# Shaping a nanobody against a universal stress protein

The target is a universal stress protein from the Haloferacales, an order of salt-loving archaea, and the sequence used may cover just one domain. The binding site combines a helical surface with neighboring strands and loops. The binder is a nanobody of 114 residues. All structures and changes in binding described here come from computation, and none is measured.

Target sequence: MSYSILIPVDWSPKSRAAIDHVGAHFPDAAITLLYVINPQIEYSRSLSYPGYTTDAEFKSEADKAERVLEMAFERATDAGFTAIAETVKGLPSKEIVQFAENNDIDHIVMGSHGREGLSRFLLGSTAEEVLRRSPAPVTVVR

Starting nanobody: QVQLVETGGGLVQPGGSLRLSCTASGFTFEGTTVTWYRQAPGKQRELVAVIYRDDDRTNYTDSVRGRFTISRDNTKNMVYLQMNSLKPEDTAVYYCNVLWGISWGQGTQVTVSS

Modelled complex:
Amino acid sequence: MSYSILIPVDWSPKSRAAIDHVGAHFPDAAITLLYVINPQIEYSRSLSYPGYTTDAEFKSEADKAERVLEMAFERATDAGFTAIAETVKGLPSKEIVQFAENNDIDHIVMGSHGREGLSRFLLGSTAEEVLRRSPAPVTVVR
Amino acid sequence: QVQLVETGGGLVQPGGSLRLSCTASGFTFEGTTVTWYRQAPGKQRELVAVIYRDDDRTNYTDSVRGRFTISRDNTKNMVYLQMNSLKPEDTAVYYCNVLWGISWGQGTQVTVSS
């Protein structure tokens, strides 16, 4: 079995940096790009109508995953590798750690934070939690 | 309920051809990026081909480029993988999926044997 790397991805530039890092340093790894759908809903009276809520949430969640993972696939191609795409639903740090555990991931490579505007010296809350709880080595790319 | 079913595998001699089909239930392939993966015994699953949602751009892993063609027929709600010039190294279970993640199906076995 090849050395397995998990790359959690989102909309941020740091996700692309993580992909580039893996392409430059791990040319033979088996790579999984993971998008975590966060089920937070700030604005939905549709939650009181299960059938209505279910349909609307599914389309939105699928569209978000599609867009992020398409970007990640294109970036991986530019970096010289291919990967498997996976999507899970839940709290990002928890799902990343759980995925790594359940799939015997050898190494997590991820961005330092998920949004622009953070200091380059600050970790985002997801990266911090993953570093603390990961069952495998973690590389955080700045 | 959303599902994908792969069909069209079989036993074929080197140099032969097969066409795999991916059928969706619970959604339509129009506007959806669809991937084919394969998994040989004792190996991890690997990407074979992708067809992107908006412009039907395609991409392939290097080992199949020029031999395999991914395509979509929105009128039948199907995605295909045409496999030509098959080699023993292509022996694997083949799976289709979408980027937003559906539980993997059973796949379809392709065996290339002389």
């Amino acid at each position: 079995m090849s050395y397995s790397i998990l790359i959690p991805v989102d909309w941020s530039p740091k996700s692309r940096a993580a992909i580039d890092h893996v392409g430059a340093h791990f040319p033979d790894a088996a790579i999984t790009l993971l998008y975590v759908i966060n089920p937070q809903i700030e604005y939905s009276r549709s939650l009181s109508y299960p059938g209505y809520t279910t349909d609307a949430e599914f389309k939105s969640e699928a569209d978000k995953a599609e867009r992020v993972l398409e970007m990640a696939f294109e970036r991986a191609t530019d970096a010289g590798f291919t990967a498997i795409a996976e999507t899970v639903k839940g709290l990002p740090s928890k799902e990343i750690v759980q995925f790594a555990e359940n799939n015997d991931i050898d190494h997590i490579v991820m961005g330092s934070h998920g949004r622009e505007g953070l200091s380059r010296f600050l970790l985002g809350s997801t990266a911090e939690e993953v570093l603390r709880r990961s069952p495998a080595p973690v590389t955080v790319v700045r | 309920q959303v599902q994908l079913v792969e069909t069209g595998g079989g036993l074929v001699q080197p140099g032969g051809s097969l066409r795999l089909s991916c059928t969706a239930s619970g959604f339509t392939f129009e506007g959806t990026t669809v991937t084919w993966y394969r998994q040989a015994p004792g190996k991890q699953r690997e990407l074979v081909a992708v067809i992107y949602r908006d412009d039907d751009r395609t991409n392939y892993t290097d080992s199949v480029r020029g031999r395999f063609t991914i395509s979509r027929d929105n009128t039948k709600n199907m995605v295909y993988l045409q496999m030509n010039s098959l080699k023993p190294e292509d022996t694997a279970v083949y799976y289709c999926n979408v980027l937003w993640g559906i539980s993997w199906g059973q796949g379809t076995q392709v065996t290339v044997s002389s």

Residues are numbered sequentially along each chain, without an antibody numbering scheme. Each candidate is built on, and compared with, the best design so far, called the baseline.

## The site and the starting interface

The target's helical surface presents an acidic row, Asp63, Glu66, Glu70 and Glu74, alongside the basic Arg67 and the hydrophobic Leu69 and Phe73. All three of the nanobody's binding loops, CDR1, CDR2 and CDR3, meet this surface. The framework also takes part: its Tyr37 and Trp104 lie against the target strand from Ile84 to Glu86, and its Gln44 reaches the target's N-terminus.

## CDR2 and CDR3 against the helix

With Y52H/R53K, predicted binding weakens. In the baseline's CDR2, Tyr52 packs against target Glu70 and Glu74, while Arg53 forms salt bridges with target Asp63 and Glu70. His52 hydrogen-bonds to Glu70 but no longer reaches Glu74, and Lys53 merely rests against target Glu66. The binder's Gln44 also loses its hydrogen bond to the target backbone. Lysine keeps the charge but lacks arginine's broad guanidinium group, which may explain the missing salt bridges, although the two changes cannot be weighed separately.

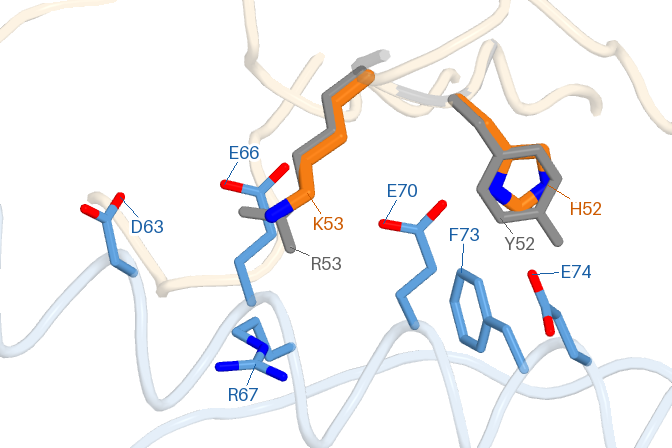
Y52H/R53K near target Asp63, Glu66, Glu70 and Glu74, with old side chains in gray, new ones in orange and target residues in blue. Dashes in these pictures mark polar contacts in a single prediction; the discussion ignores those that don't recur across predictions.

For L99I, predicted binding goes down. Leu99, in CDR3, lies against target Glu66, Leu69, Glu70 and Phe73, and its backbone hydrogen-bonds to target Thr87. The isoleucine candidate has no reliable placement on the target, so its contacts cannot be read. Isoleucine matches leucine in size but branches closer to the backbone, which may suit this spot poorly.

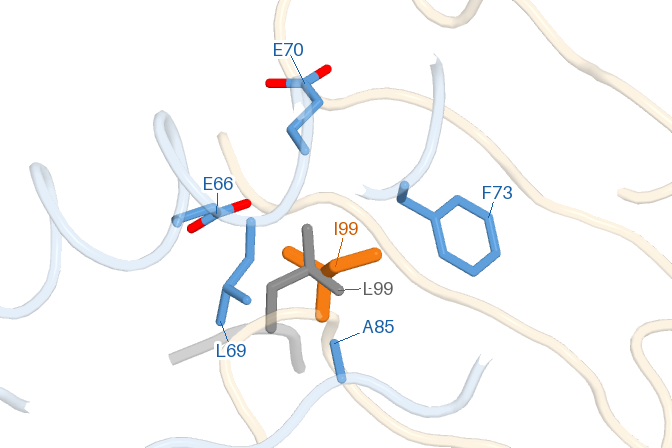
L99I beside target Glu66, Leu69, Glu70 and Phe73.

At the same position, L99S is predicted to reduce affinity. Again the modelled complex is too uncertain to interpret. A small, polar serine would presumably leave uncovered the hydrophobic surface that leucine buries on target Leu69 and Phe73.

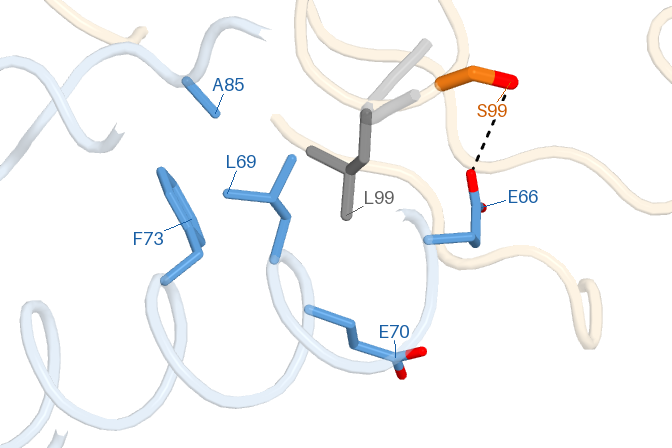
L99S with target Leu69, Phe73 and nearby residues.

With W100M in place, modelled binding is about the same as for the baseline. Trp100, also in CDR3, packs against target Phe58, Ala62 and Glu66. Methionine keeps Glu66, reaches target Ala65 and Thr87, and takes over the backbone hydrogen bond to Thr87 from Leu99. The binder's Leu47 and Val50 move onto target Phe73, and its Tyr37 switches its hydrogen bond from target Ala85 to Ala83. A flexible hydrophobic chain seems able to trade one set of contacts for another here. The starting design remains the baseline.

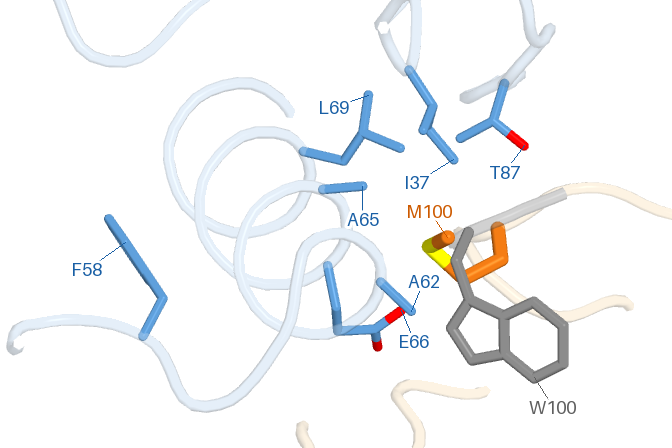
W100M among target Phe58, Ala62, Ala65, Glu66 and Thr87.

## The rim and center of the loop contacts

With G31N, predicted binding improves. Position 31, in CDR1, only grazes target Glu66 as either glycine or asparagine, so the contacts do not explain the gain. An effect on the loop's shape is possible, since glycine is unusually flexible. G31N is carried into the baseline.

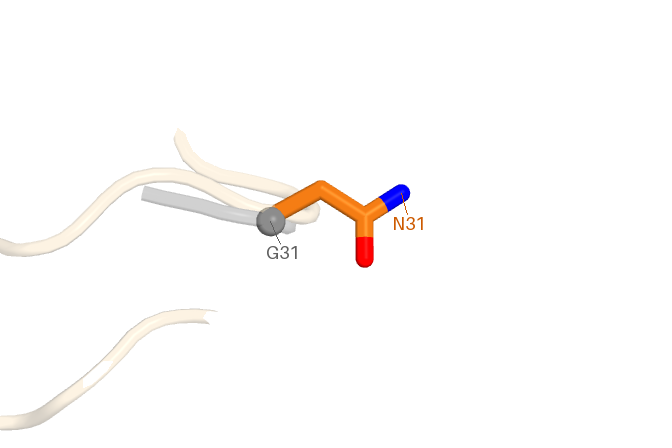
G31N, with no target residue near enough to be drawn.

When L99I is made on this new baseline, predicted binding goes down sharply. This time the complex can be read: Ile99 touches target Glu66, Leu69, Glu70 and Phe73 just as leucine does, while the backbone hydrogen bond to target Thr87 passes to the binder's Trp100. A similar handover accompanies W100M at no apparent cost, so side-chain shape is the likelier cause. Touching the same neighbors need not mean fitting them equally well.

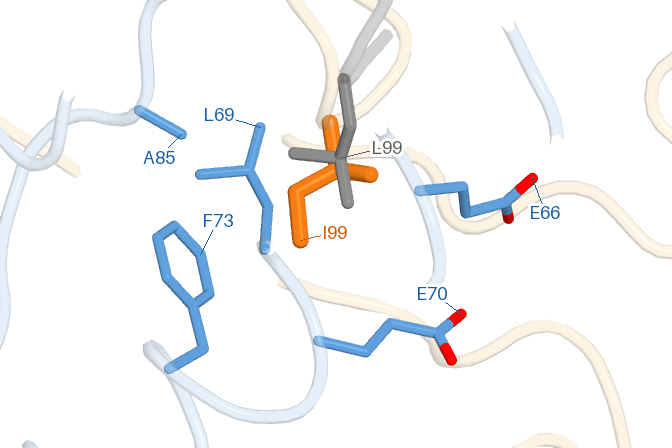
L99I in the G31N background, beside target Glu66, Leu69, Glu70 and Phe73.

The Y52I/W100T pair is predicted to reduce affinity greatly. It replaces the aromatic side chains that cover target Glu70 and Glu74 (Tyr52) and Glu66 (Trp100) with smaller, branched ones, and no dependable binding geometry emerges. Lost packing is a plausible cause, but its division between the positions is unknown.

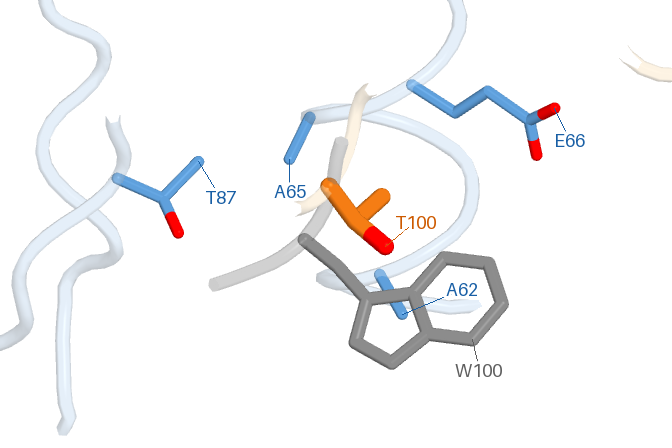
W100T near target Ala62, Ala65, Glu66 and Thr87.

With R57F in place, modelled binding is weaker than for the baseline. Arg57, in CDR2, forms a salt bridge with target Glu74, whereas phenylalanine finds no lasting contact. An uncharged ring cannot pair with the carboxylate, which suggests that the charge is what makes this position useful.

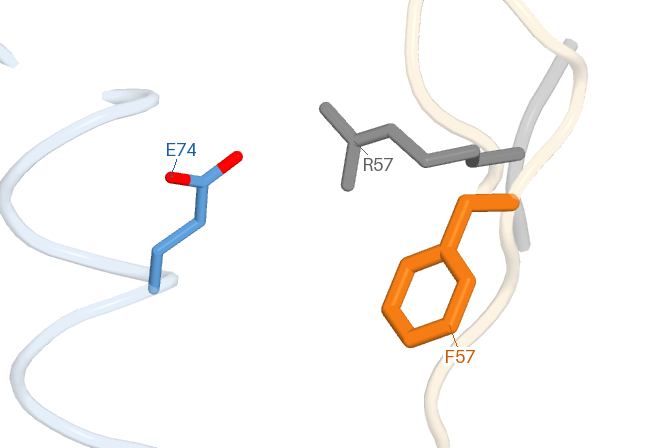
R57F beside target Glu74.

## CDR1 and CDR2 along the acidic row

With T32H/T58I, predicted binding improves greatly. Thr32, in CDR1, hardly reaches target Glu66, but histidine both packs against it and hydrogen-bonds to it. Position 58, in CDR2, has no persistent target contact before or after, though the binder's Val50 now meets target Phe73. The imidazole ring offers an attractive explanation, being a longer-reaching donor to a carboxylate, yet an indirect contribution from Ile58 cannot be excluded. Both changes enter the baseline.

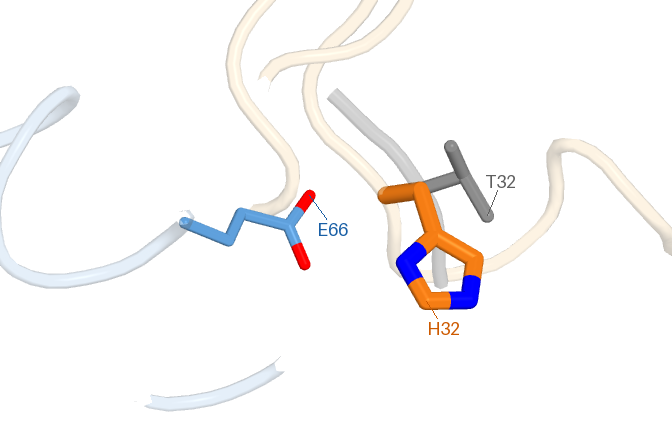
T32H next to target Glu66.

For H32K/T33M, predicted binding falls steeply. Lys32 only brushes target Glu66, giving up histidine's hydrogen bond and packing despite its complementary charge. Met33 keeps the backbone hydrogen bond to Glu66 and reaches target Phe73, but cannot reproduce threonine's hydrogen bond to target Glu70. The binder's Leu47 gains contact with Phe73 as Thr35 loses it, and Gln44 loosens from the target's N-terminus. Together the changes suggest that well-placed hydrogen bonds matter more here than added charge or bulk.

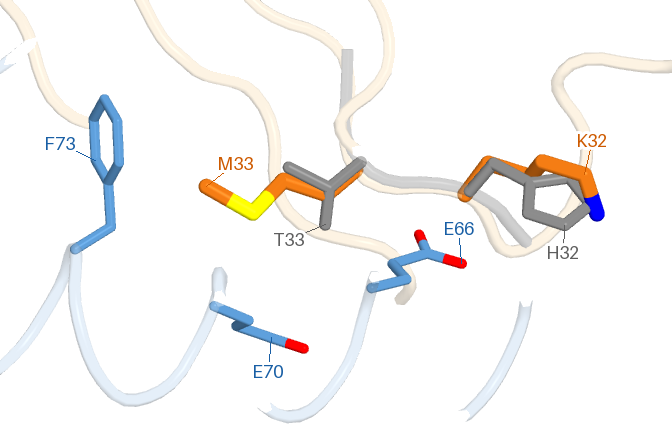
H32K/T33M facing target Glu66, Glu70 and Phe73.

Y52T is predicted to cause a large loss of affinity. In this baseline Tyr52 spans target Glu70, Phe73 and Glu74, and threonine holds none of them. The binder's Val50 also leaves Phe73, and Arg53 loses a salt bridge to target Glu66. As a single change, this isolates position 52: the ring appears both to cover the helix and to keep its neighbors seated.

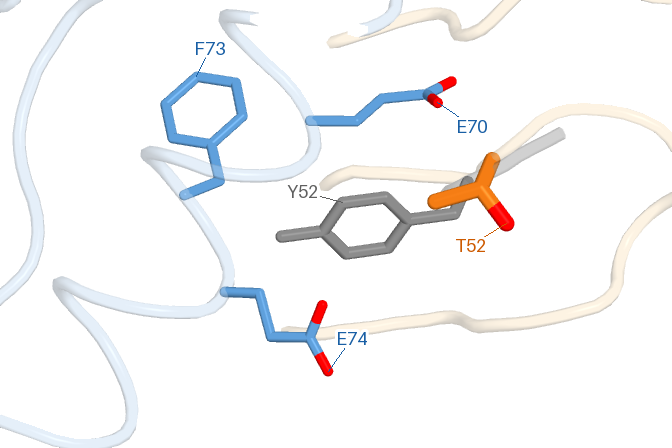
Y52T opposite target Glu70, Phe73 and Glu74.

With N31W in place, modelled binding is far weaker than for the baseline. Tryptophan, like asparagine, makes only glancing contact with target Glu66, so the contacts leave the loss unexplained. The bulky ring may disturb CDR1 itself.

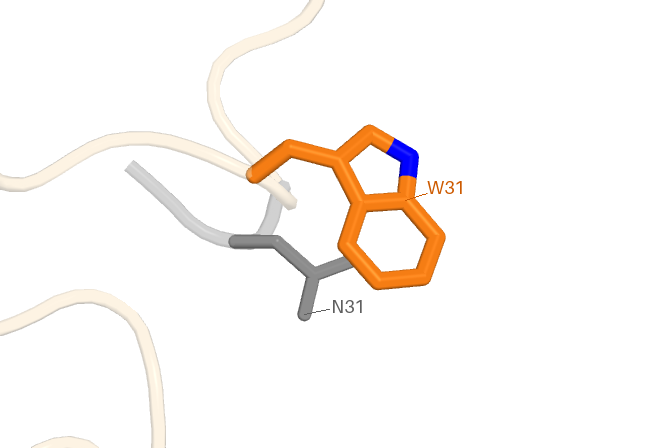
N31W, with no target residue close enough to appear.

With T33A/G101L, predicted binding holds steady. Ala33 keeps the backbone hydrogen bond to target Glu66 and the packing on target Glu70, but lacks the hydroxyl that bonds to Glu70. In CDR3, position 101 skims target Thr87 as either residue, while the binder's Ile102 gains contact with Thr87 and Leu47 with target Phe73. The changes could each be neutral or could cancel. Neither is adopted from this candidate.

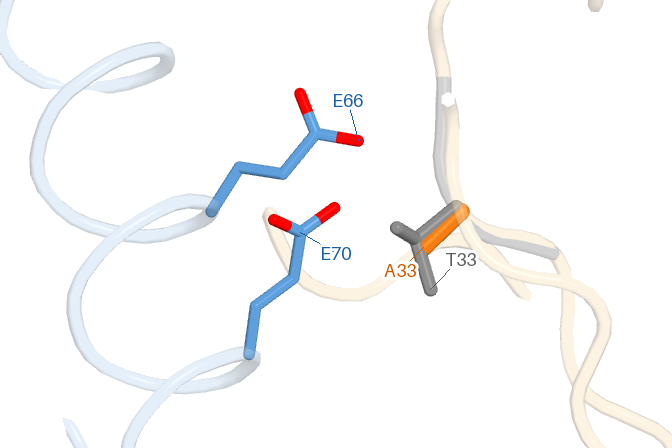
T33A beside target Glu66 and Glu70.

For Y52H/D54E, predicted binding drops markedly. Asp54, in CDR2, has no stable contact, and the longer glutamate reaches target Arg67 to form a salt bridge. His52, however, scarcely touches target Glu70 and abandons Phe73 and Glu74. Elsewhere the binder loses His32's packing on target Glu66, Arg53's salt bridge to Glu70 and Asn59's hydrogen bond to target Thr77. The new ion pair appears unable to repay this wider loosening.

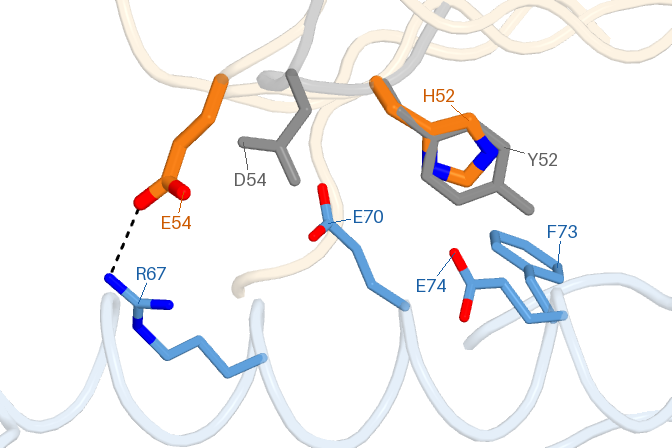
Y52H/D54E near target Arg67, Glu70, Phe73 and Glu74.

The N31W/T33R pair is predicted to reduce affinity severely. Its position on the target is uncertain, so the fate of Thr33's hydrogen bonds to target Glu66 and Glu70 is unknown. Arginine might seem a natural partner for these acids, but N31W alone already brings a large predicted loss, so little can be concluded about Arg33 except that it offers no rescue.

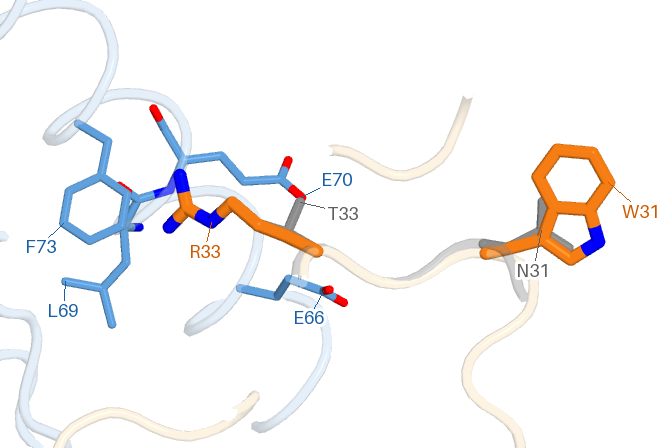
N31W/T33R laid onto the baseline's pose, with target Glu66, Leu69, Glu70 and Phe73.

## The helix face and the neighboring strand

With Y52W/G101P in place, modelled binding is much weaker than for the baseline. Trp52 preserves tyrosine's contacts with target Glu70, Phe73 and Glu74, while Pro101 loses the slight touch on target Thr87. The binder's Trp100 gains packing on target Ile37 and Ala65, and its Tyr37 gains a hydrogen bond to target Ala83, but His32 lets go of target Glu66 and Thr33 loses its backbone bond to it. Either the larger ring or proline's rigid backbone could be displacing CDR1.

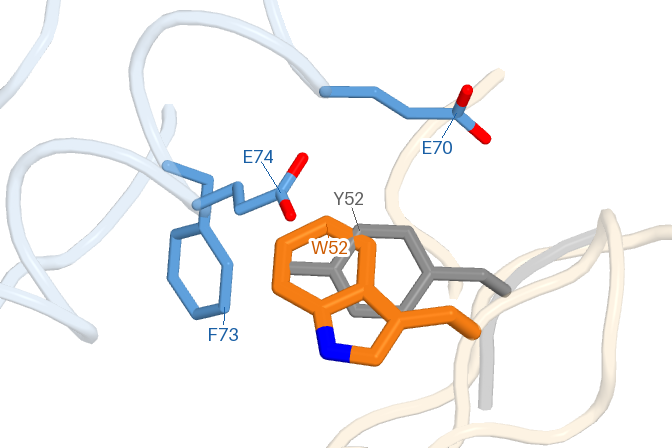
Y52W against target Glu70, Phe73 and Glu74.

With H32L/T33H, predicted binding weakens greatly, and no trustworthy arrangement of the complex is found. Leucine's side chain cannot replace His32's hydrogen bond to target Glu66, and histidine may be too large for the space Thr33 occupies by target Glu70. Both explanations rest on chemistry alone.

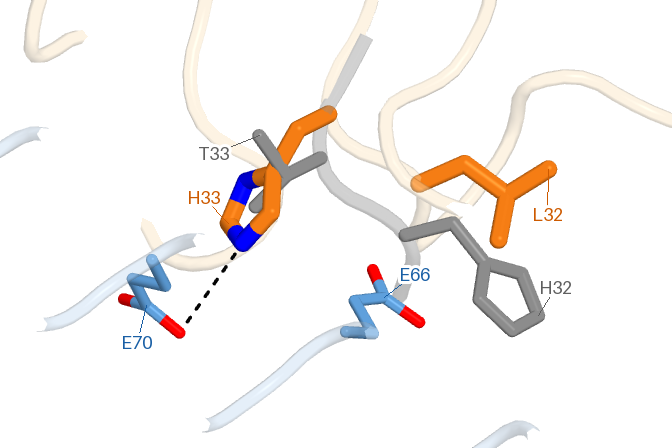
H32L/T33H with target Glu66 and Glu70.

For G101L on its own, predicted binding goes up. Leu101 makes little more contact with target Thr87 than glycine does, but the adjacent Ile102 now packs against that residue, so the benefit may come through the shape of CDR3. Since T33A/G101L only matches the same baseline, T33A probably carries a cost, consistent with its lost hydrogen bond to target Glu70. G101L is kept.

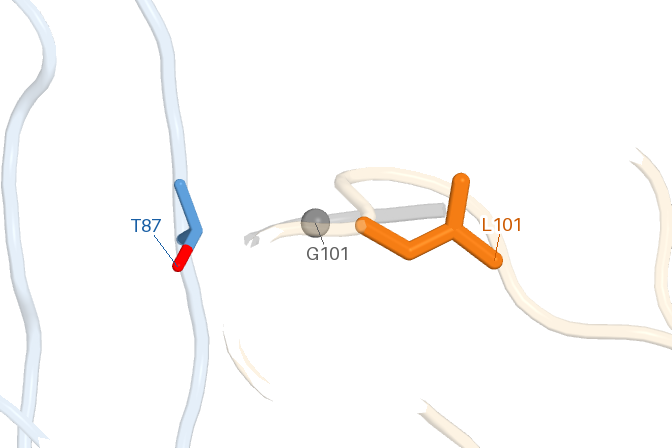
G101L beside target Thr87.

## The assembled interface

The best design carries G31N/T32H/T58I/G101L. It is predicted to bind far better than the starting nanobody, and its interface is modelled with confidence.

Final nanobody: QVQLVETGGGLVQPGGSLRLSCTASGFTFENHTVTWYRQAPGKQRELVAVIYRDDDRINYTDSVRGRFTISRDNTKNMVYLQMNSLKPEDTAVYYCNVLWLISWGQGTQVTVSS

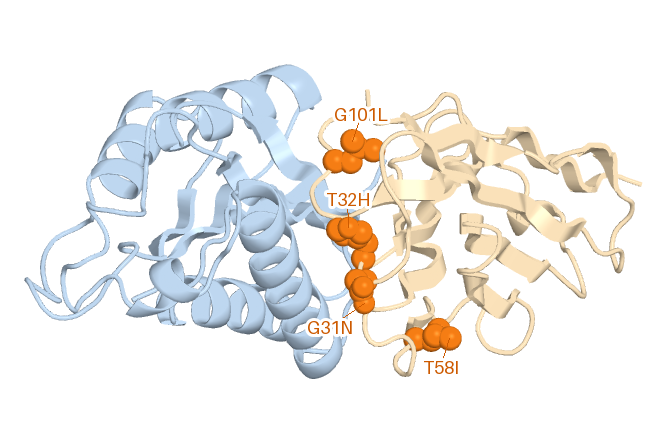
The whole final complex, with the target in pale blue, the binder in pale orange and side chains that differ from the start as orange spheres.

## What this target wants from a binder

Along the target's acidic row, the predictions favor precisely placed hydrogen-bond donors and arginines: His32 toward Glu66, Thr33 toward Glu70, Arg53 across Asp63, Glu66 and Glu70, and Arg57 toward Glu74. Direct support is clearest for Arg57, since the other positions change only in pairs.

Around target Leu69 and Phe73, they favor close-fitting packing from the binder's Leu99 and Tyr52, with Thr35 and Val50 alongside. Position 100 accepts either tryptophan or methionine. At the rim, Asn31 and Leu101 are preferred to glycine, apparently for indirect reasons, while the separate value of Ile58 is unknown. The framework contacts of Tyr37, Gln44 and Trp104 complete the interface but are not tested by substitution.

The predictions argue against isoleucine or serine at 99, a small side chain at 52, tryptophan at 31 and phenylalanine at 57. They also discourage giving up the hydrogen bonds of CDR1 for extra bulk or charge, since a new contact seems to help only when the surrounding ones survive.